Scientist: The surface this minibinder covers is mostly helical, a patch of small and hydrophobic side chains with charged residues around it. It belongs to structural protein P5 of prophage MuMc02, from Methylococcus.

The target sequence is MSFQKPRGLRNNNPGNLVYSPRNAWEGQVGHDGRFARFEQMEDGVRALGVTLLNYQRKRQLHTVRQIITRWAPPNENDTATYIRRVAAALDVGADDRIILSDRKTLTLLVWAISTHENGAMACERWLKHEDVEAGVDRALR

The starting binder is MFKIKNLSKKDKKKLKEFKKLLKEFVKTKDDKILEKLYKISKEISGDSEDLMFFEFIFYLRNQ

Computed backbone of the complex, before any changes:
């Protein structure tokens, strides 16, 4: 029917990061009852990037399968489809080790997650390249 | 590595139509074309979003 801006992009939260009272992100201005809301899109991209980097830095998750299983567990998601899509997006096997501190790799992972969460045409319309790049660069500093 | 494997001749023809319609959608932003794109994706892969996802990501990777 009509094509509307999805919840994640309305929240400037392309990863649909869940709001937690214990975890106030830079640029977070509220929530929608479940998901965090950011003042600017690049703030939400940065928060997604930091979350993903911490999976590797703090939890020793090294592969697409490990990262996406933690990000989108199978009890609430079609995790197999998610893993397949993200692995293909990065042009790796699901069990290949990846390095998220590599700018190109983190950028593609952010795009893949955002696209799975929000839909490709929504991201094409409302997720700007400069916001993704700025948020990723901020996450990597 | 992702690849669409074992496509029938019917599905290969549908994929060519999908790519043509995608170019037209990008140019016109016509939601009727978007509806056709989702239908073809579902017919080929069982998921209305799969072809949309992969064609968009392919574009991003090749910039």
């Amino acid at each position: 029917m009509s094509f509307q801006k999805p919840r994640g992009l309305r929240n400037n939260n392309p990863g649909n990061l869940v709001y937690s009272p214990r975890n106030a992100w830079e640029g977070q201005v509220g929530h929608d009852g479940r998901f965090a809301r950011f003042e600017q899109m690049e703030d939400g991209v940065r928060a997604l990037g930091v979350t993903l980097l911490n999976y590797q830095r703090k939890r020793q998750l090294h592969t697409v399968r490990q990262i996406i299983t933690r990000w989108a567990p199978p009890n609430e998601n079609d995790t197999a489809t998610y893993i397949r899509r993200v692995a293909a997006a990065l042009d790796v096997g699901a069990d290949d080790r990846i390095i998220l501190s590599d700018r190109k790799t983190l950028t593609l992972l952010v795009w893949a997650i955002s696209t799975h969460e929000n839909g490709a045409m929504a991201c094409e319309r409302w997720l700007k390249h400069e916001d993704v790049e700025a948020g990723v660069d901020r996450a990597l500093r | 590595m992702f690849k669409i494997k074992n496509l029938s001749k019917k599905d290969k023809k549908k994929l060519k139509e999908f790519k043509k319609l995608l170019k037209e959608f990008v140019k016109t932003k016509d939601d009727k074309i978007l509806e056709k794109l989702y239908k073809i994706s579902k017919e080929i892969s069982g998921d209305s979003e799969d072809l949309m996802f992969f064609e968009f990501i392919f574009y991003l990777r090749n910039q």

What does the swap E35Q do?

Colleague: Every structure and binding effect I describe is predicted, not measured. With E35Q the modelled interface improves, and this candidate becomes the running best. Glu35, in the binder's second helix, only grazes target Met1, and Gln35 has no lasting contact, so the contacts don't explain the gain.

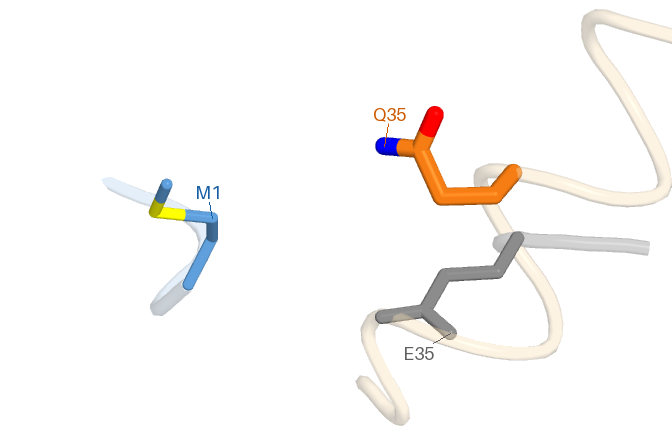
E35Q near target Met1, with the old side chain gray, the new one orange and target residues blue. The close-ups each come from a single predicted structure, whose polar contacts are dashed; the discussion ignores those that don't recur across predictions.

Scientist: What about D31M/F54D/R61Y on top of that?

Colleague: The modelled interface deteriorates sharply, and the binder has no reliable placement. In its third helix, Phe54 had rested against target Arg85 and Ala88, while Arg61 formed a salt bridge with target Asp91. Binder Asp31 had no steady contact. Lost packing and charge pairing are plausible causes, but the swaps can't be separated.

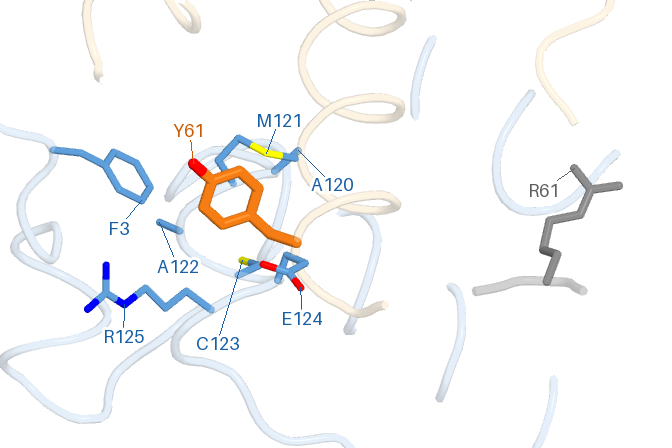
R61Y, with the variant laid onto the earlier pose, and target Phe3 and Ala120 through Arg125.

Scientist: And R61H alone?

Colleague: The modelled interface deteriorates. Histidine keeps the contact with target Leu108 but loses arginine's salt bridge to Asp91 and hydrogen bond to the Ala88 backbone. It is probably too short, and too seldom charged, to replace them.

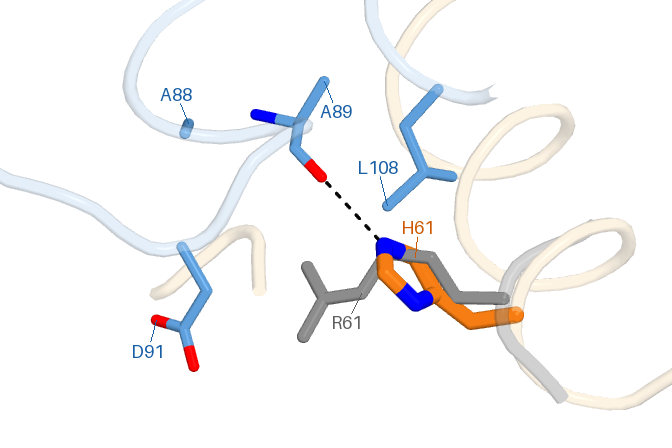
R61H with target Ala88, Ala89, Asp91 and Leu108.

Scientist: How does F53L fare?

Colleague: It brings a large deterioration in the modelled interface. Phe53, in the binder's third helix, nestles among target Arg85, Ala112, Thr115 and His116. With leucine, no dependable pose emerges, suggesting that this site needs the broad, flat ring as well as hydrophobicity.

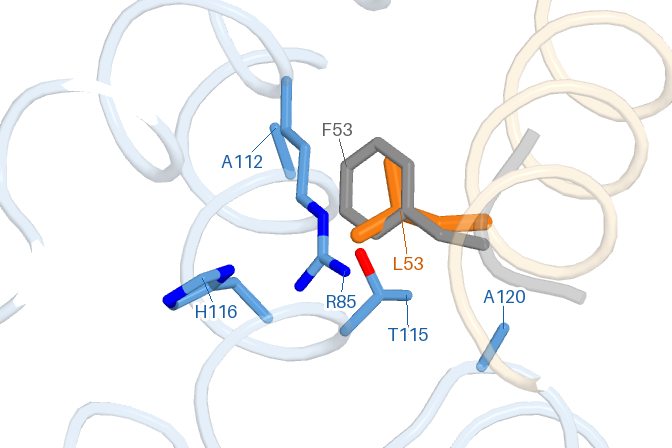
F53L with target Arg85, Ala112, Thr115 and His116.

Scientist: What happens with D31W/D47E/M52A?

Colleague: The modelled interface deteriorates badly, leaving the binder's position uncertain. Its loop residue Asp47 had paired with target Arg85, its Met52 brushed target Ala120 and Met121, and its Asp31 had no regular partner. A longer acid might disturb that salt bridge, but no single swap can be blamed.

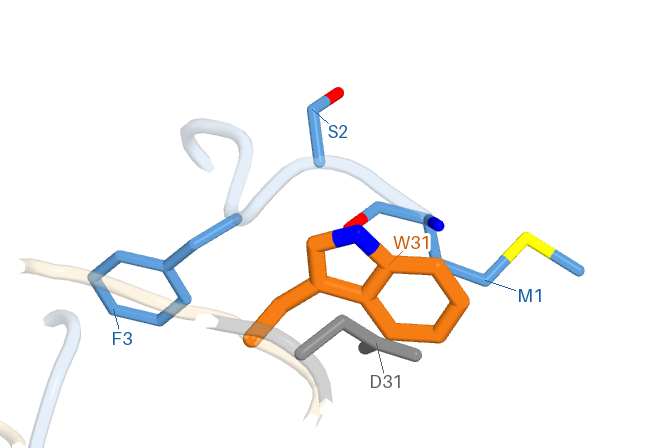
D31W, with the variant laid onto the earlier pose, beside target Met1, Ser2 and Phe3.

Scientist: What does I4L do?

Colleague: The modelled interface is essentially unchanged. Neither side chain at this binder loop position keeps contact with the target, and the running best still carries only E35Q.

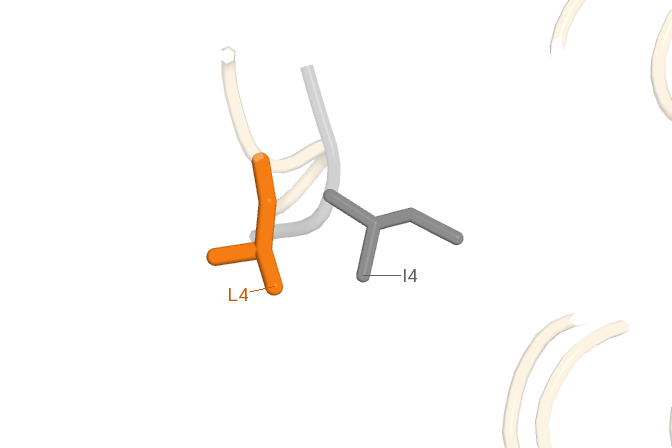
I4L, with no target residue close enough to draw.

Scientist: And D31E?

Colleague: The modelled interface holds about level. The longer acid in the binder's second helix just reaches target Met1 and Ser2, and binder Arg61 gains a hydrogen bond to the backbone of target Ala89. These additions seem to count for little, and the swap isn't kept.

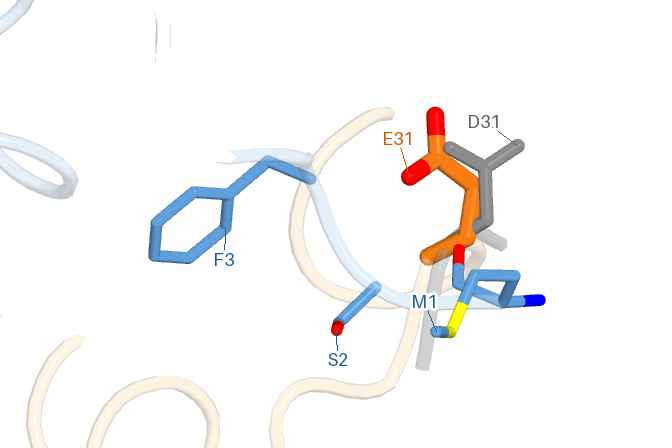
D31E with target Met1, Ser2 and Phe3.

Scientist: What comes of F2H/L22Y/F54H?

Colleague: The modelled interface deteriorates greatly, and the binder sits differently. Its residue 54 leaves target Arg85 and Ala88 for the site around Trp111 and Thr115, which binder Phe56 occupies in the starting design. In the first helix, Tyr22 hydrogen-bonds to target Glu124, whereas leucine lay against Met121. Binder His2 newly skims target Asp91. The new contacts apparently can't make up for the original arrangement.

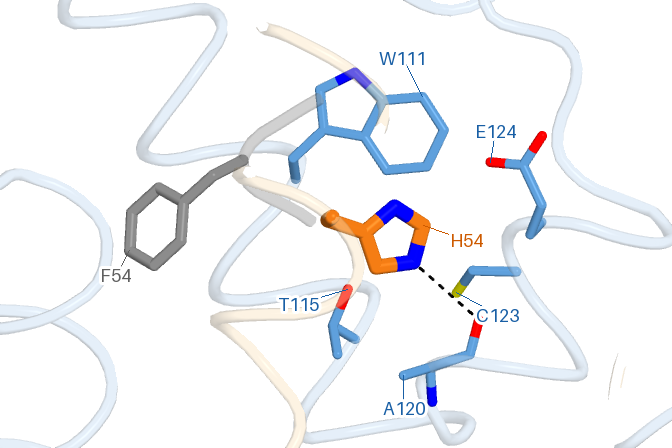
F54H, with the old binder laid onto the new pose, among target Trp111, Thr115, Ala120, Cys123 and Glu124.

Scientist: How about I4L/L34F/D50E?

Colleague: This candidate improves the modelled interface, and all three swaps join the running best. In the second helix, Leu34 had no steady contact, but Phe34 lies against target Met1, Phe3 and Met121. Binder Glu50 retains aspartate's salt bridges to target Arg84 and Arg85, and binder Leu4 stays out of contact. Elsewhere, binder Val26 meets target Glu124, and binder Glu49 engages target Gly119 and Ala120. The larger ring may fill a hydrophobic gap, though this candidate doesn't isolate its effect.

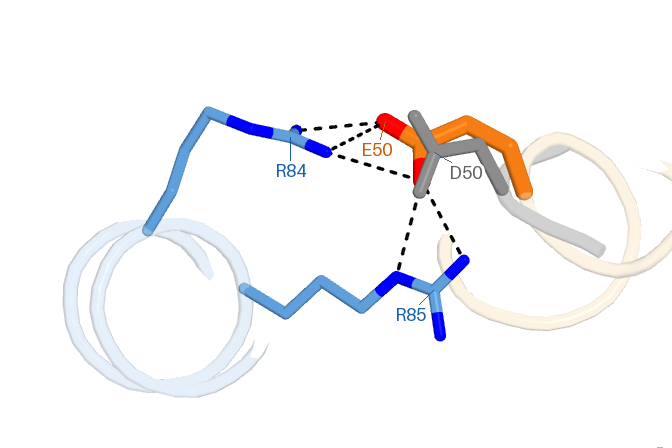
D50E with target Arg84 and Arg85.

Scientist: And K29T/Q35R from there?

Colleague: The modelled interface improves, making this the running best. The binder's loop residue Lys29 sat against target Arg125, positive beside positive. Threonine keeps that contact without the charge and also meets target Phe3. Binder Arg35 hydrogen-bonds to the backbone of target Met1, a residue glutamine only brushed. Binder Phe34 adds target Ser2, while binder Glu49 loses its recent contacts. Less repulsion, a better hold on the target's N-terminus, or both could account for the gain.

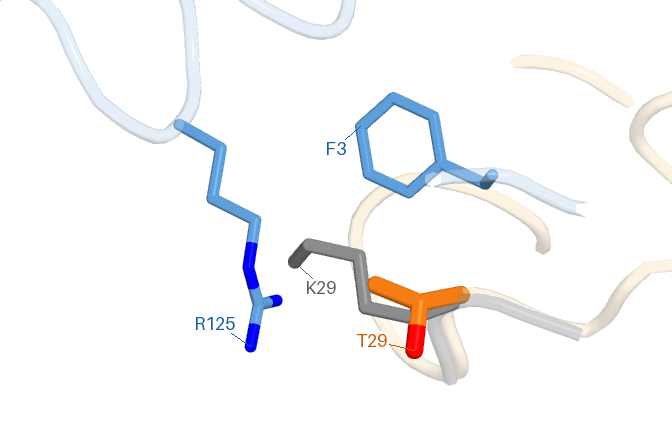
K29T with target Phe3 and Arg125.

Scientist: What is the result of F25W/D47N/E50A?

Colleague: A steep deterioration of the modelled interface, with no trustworthy pose. Phe25, in the binder's first helix, had pressed against target Phe3 and Met121, and binder Asp47 and Glu50 both paired with target Arg85. Tryptophan may be too bulky, and neutralizing both acids removes those salt bridges, but their shares are unknown.

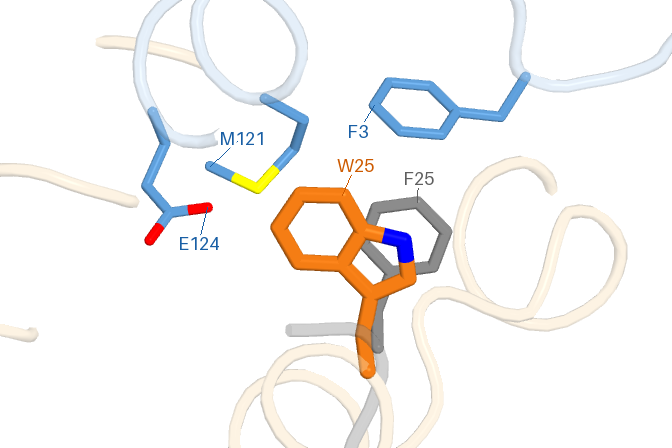
F25W, with the variant laid onto the earlier pose, near target Phe3, Met121 and Glu124.

Scientist: How does R61M do?

Colleague: The modelled interface deteriorates severely. Methionine only skims target Ala89 and Leu108, and can't reproduce arginine's bonds to Asp91 and the Ala88 backbone. Binder Phe34 also loses target Ser2. Together with the histidine result, this points to arginine's charged, hydrogen-bonding tip as the useful part.

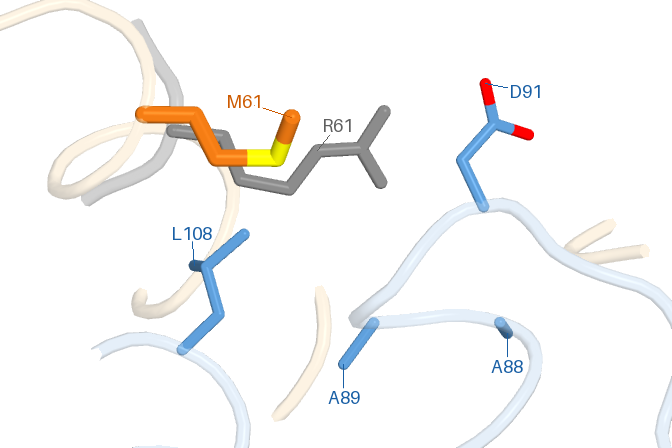
R61M with target Ala88, Ala89, Asp91 and Leu108.

Scientist: And F34M?

Colleague: Here the modelled interface deteriorates markedly. Methionine still reaches target Phe3 and Met121 but gives up Met1 and Ser2. Binder Thr29, Asp31 and Tyr38 also lose packing against that N-terminal stretch, although binder Met52 and Ile57 gain contacts with target Met121 and Trp111, respectively. The ring seems to help settle the target's N-terminus against its neighbours.

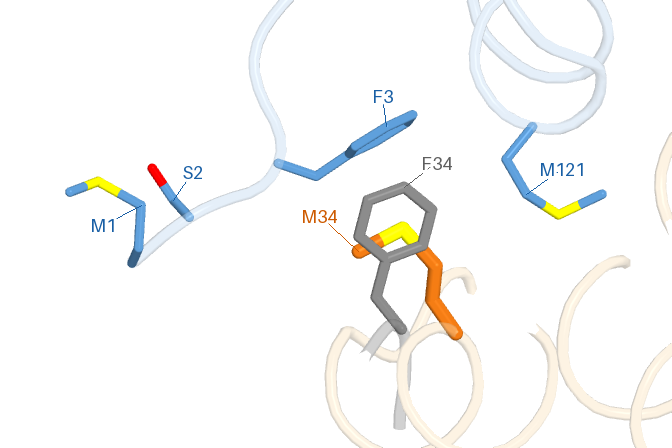
F34M with target Met1, Ser2, Phe3 and Met121.

Scientist: What about F25A/F53I/F54I?

Colleague: The modelled interface deteriorates heavily, and the binder can't be placed with confidence. Three of its rings go at once: Phe25 from target Phe3 and Met121, Phe53 from the site by target Ala112, and Phe54 from target Arg85 and Ala88. The smaller replacements probably cover these surfaces poorly, though none is tested alone.

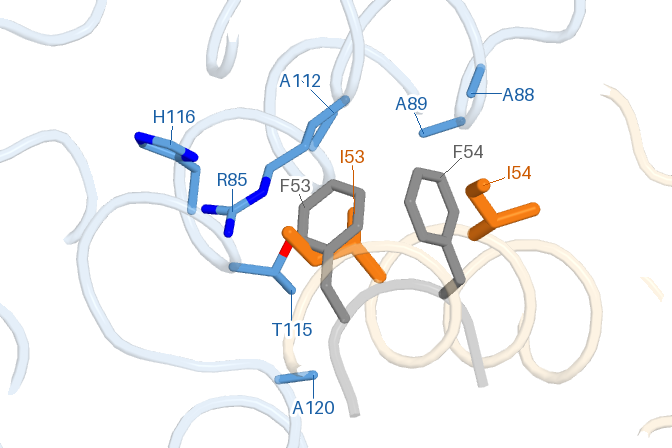
F53I/F54I with target Arg85, Ala88, Ala112, Thr115 and His116.

Scientist: What does F53W give?

Colleague: A large deterioration in the modelled interface. Tryptophan keeps target Arg85, Ala112 and Thr115 but trades His116 for Ala89. Binder Phe54 loses target Arg85 and binder Arg61 loses target Leu108, while the binder's own Met1 picks up target Arg84. Since the smaller leucine also does poorly, the site appears to select for phenylalanine's size and shape.

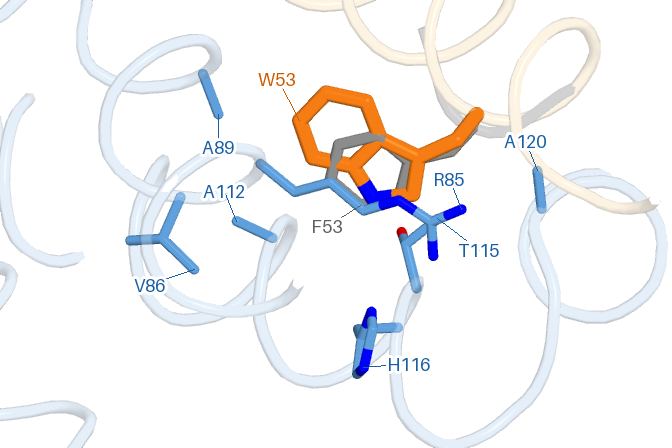
F53W with target Arg85, Ala89, Ala112, Thr115 and His116.

Scientist: And D31Q/F56N?

Colleague: That pair makes the modelled interface deteriorate sharply, with no settled pose. Phe56, in the binder's third helix, had covered target Trp111, Thr115, Ala120, Cys123 and Glu124, a surface that small, polar asparagine likely suits poorly. But in the running best, binder Asp31 touches target Ser2 and hydrogen-bonds to the Phe3 backbone, so either swap could contribute.

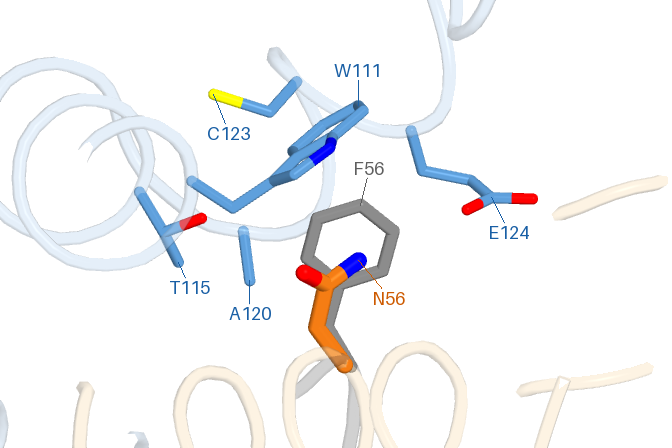
F56N with target Trp111, Thr115, Ala120, Cys123 and Glu124.

Scientist: How does Y38Q/F53K/I57M fare?

Colleague: The modelled interface deteriorates greatly, and no convincing placement remains. Binder Tyr38 had leaned on target Met1, and binder Ile57 on target Ala89. Lysine at binder position 53 would put a positive charge in the ring's site beside target Arg85. That is a likely cost, though the other swaps may add to it.

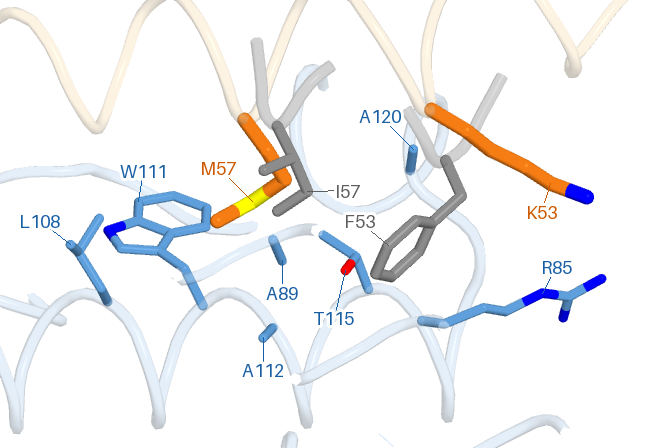
F53K/I57M with target Arg85, Ala89, Trp111, Ala112 and Thr115.

Scientist: Which design is best overall?

Colleague: The one carrying I4L/K29T/L34F/E35R/D50E relative to the start, with position 35 reaching arginine by way of glutamine. Its modelled interface is greatly improved over the starting design's and is predicted with confidence.

Its sequence is MFKLKNLSKKDKKKLKEFKKLLKEFVKTTDDKIFRKLYKISKEISGDSEELMFFEFIFYLRNQ

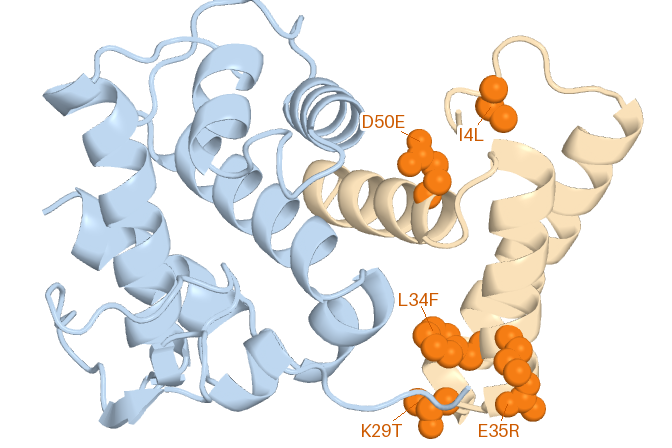
The final complex, with the target pale blue, the binder pale orange and side chains that differ from the start as orange spheres.

Scientist: So what does this target want from a binder?

Colleague: The predictions favor a helix presenting aromatic rings, with complementary charges around them. Single swaps make the clearest case for three binder residues: Phe53 between target Arg85 and His116, Phe34 against the target's N-terminus and Met121, and Arg61 reaching target Asp91 and the Ala88 backbone.

Combined swaps give less direct support to binder Phe25 on target Phe3 and Met121, binder Phe54 on target Arg85 and Ala88, and binder Phe56 by target Trp111. The same holds for acids at binder positions 47 and 50 facing target Arg85, a neutral residue at 29, and a hydrogen-bond donor at 35 long enough to reach target Met1.

The predictions disfavor shrinking or enlarging binder Phe53, replacing the ring at 34 with a flexible chain, and removing arginine's tip at 61. More tentatively, they argue against polar residues in the aromatic positions and positive charge beside the target's arginines.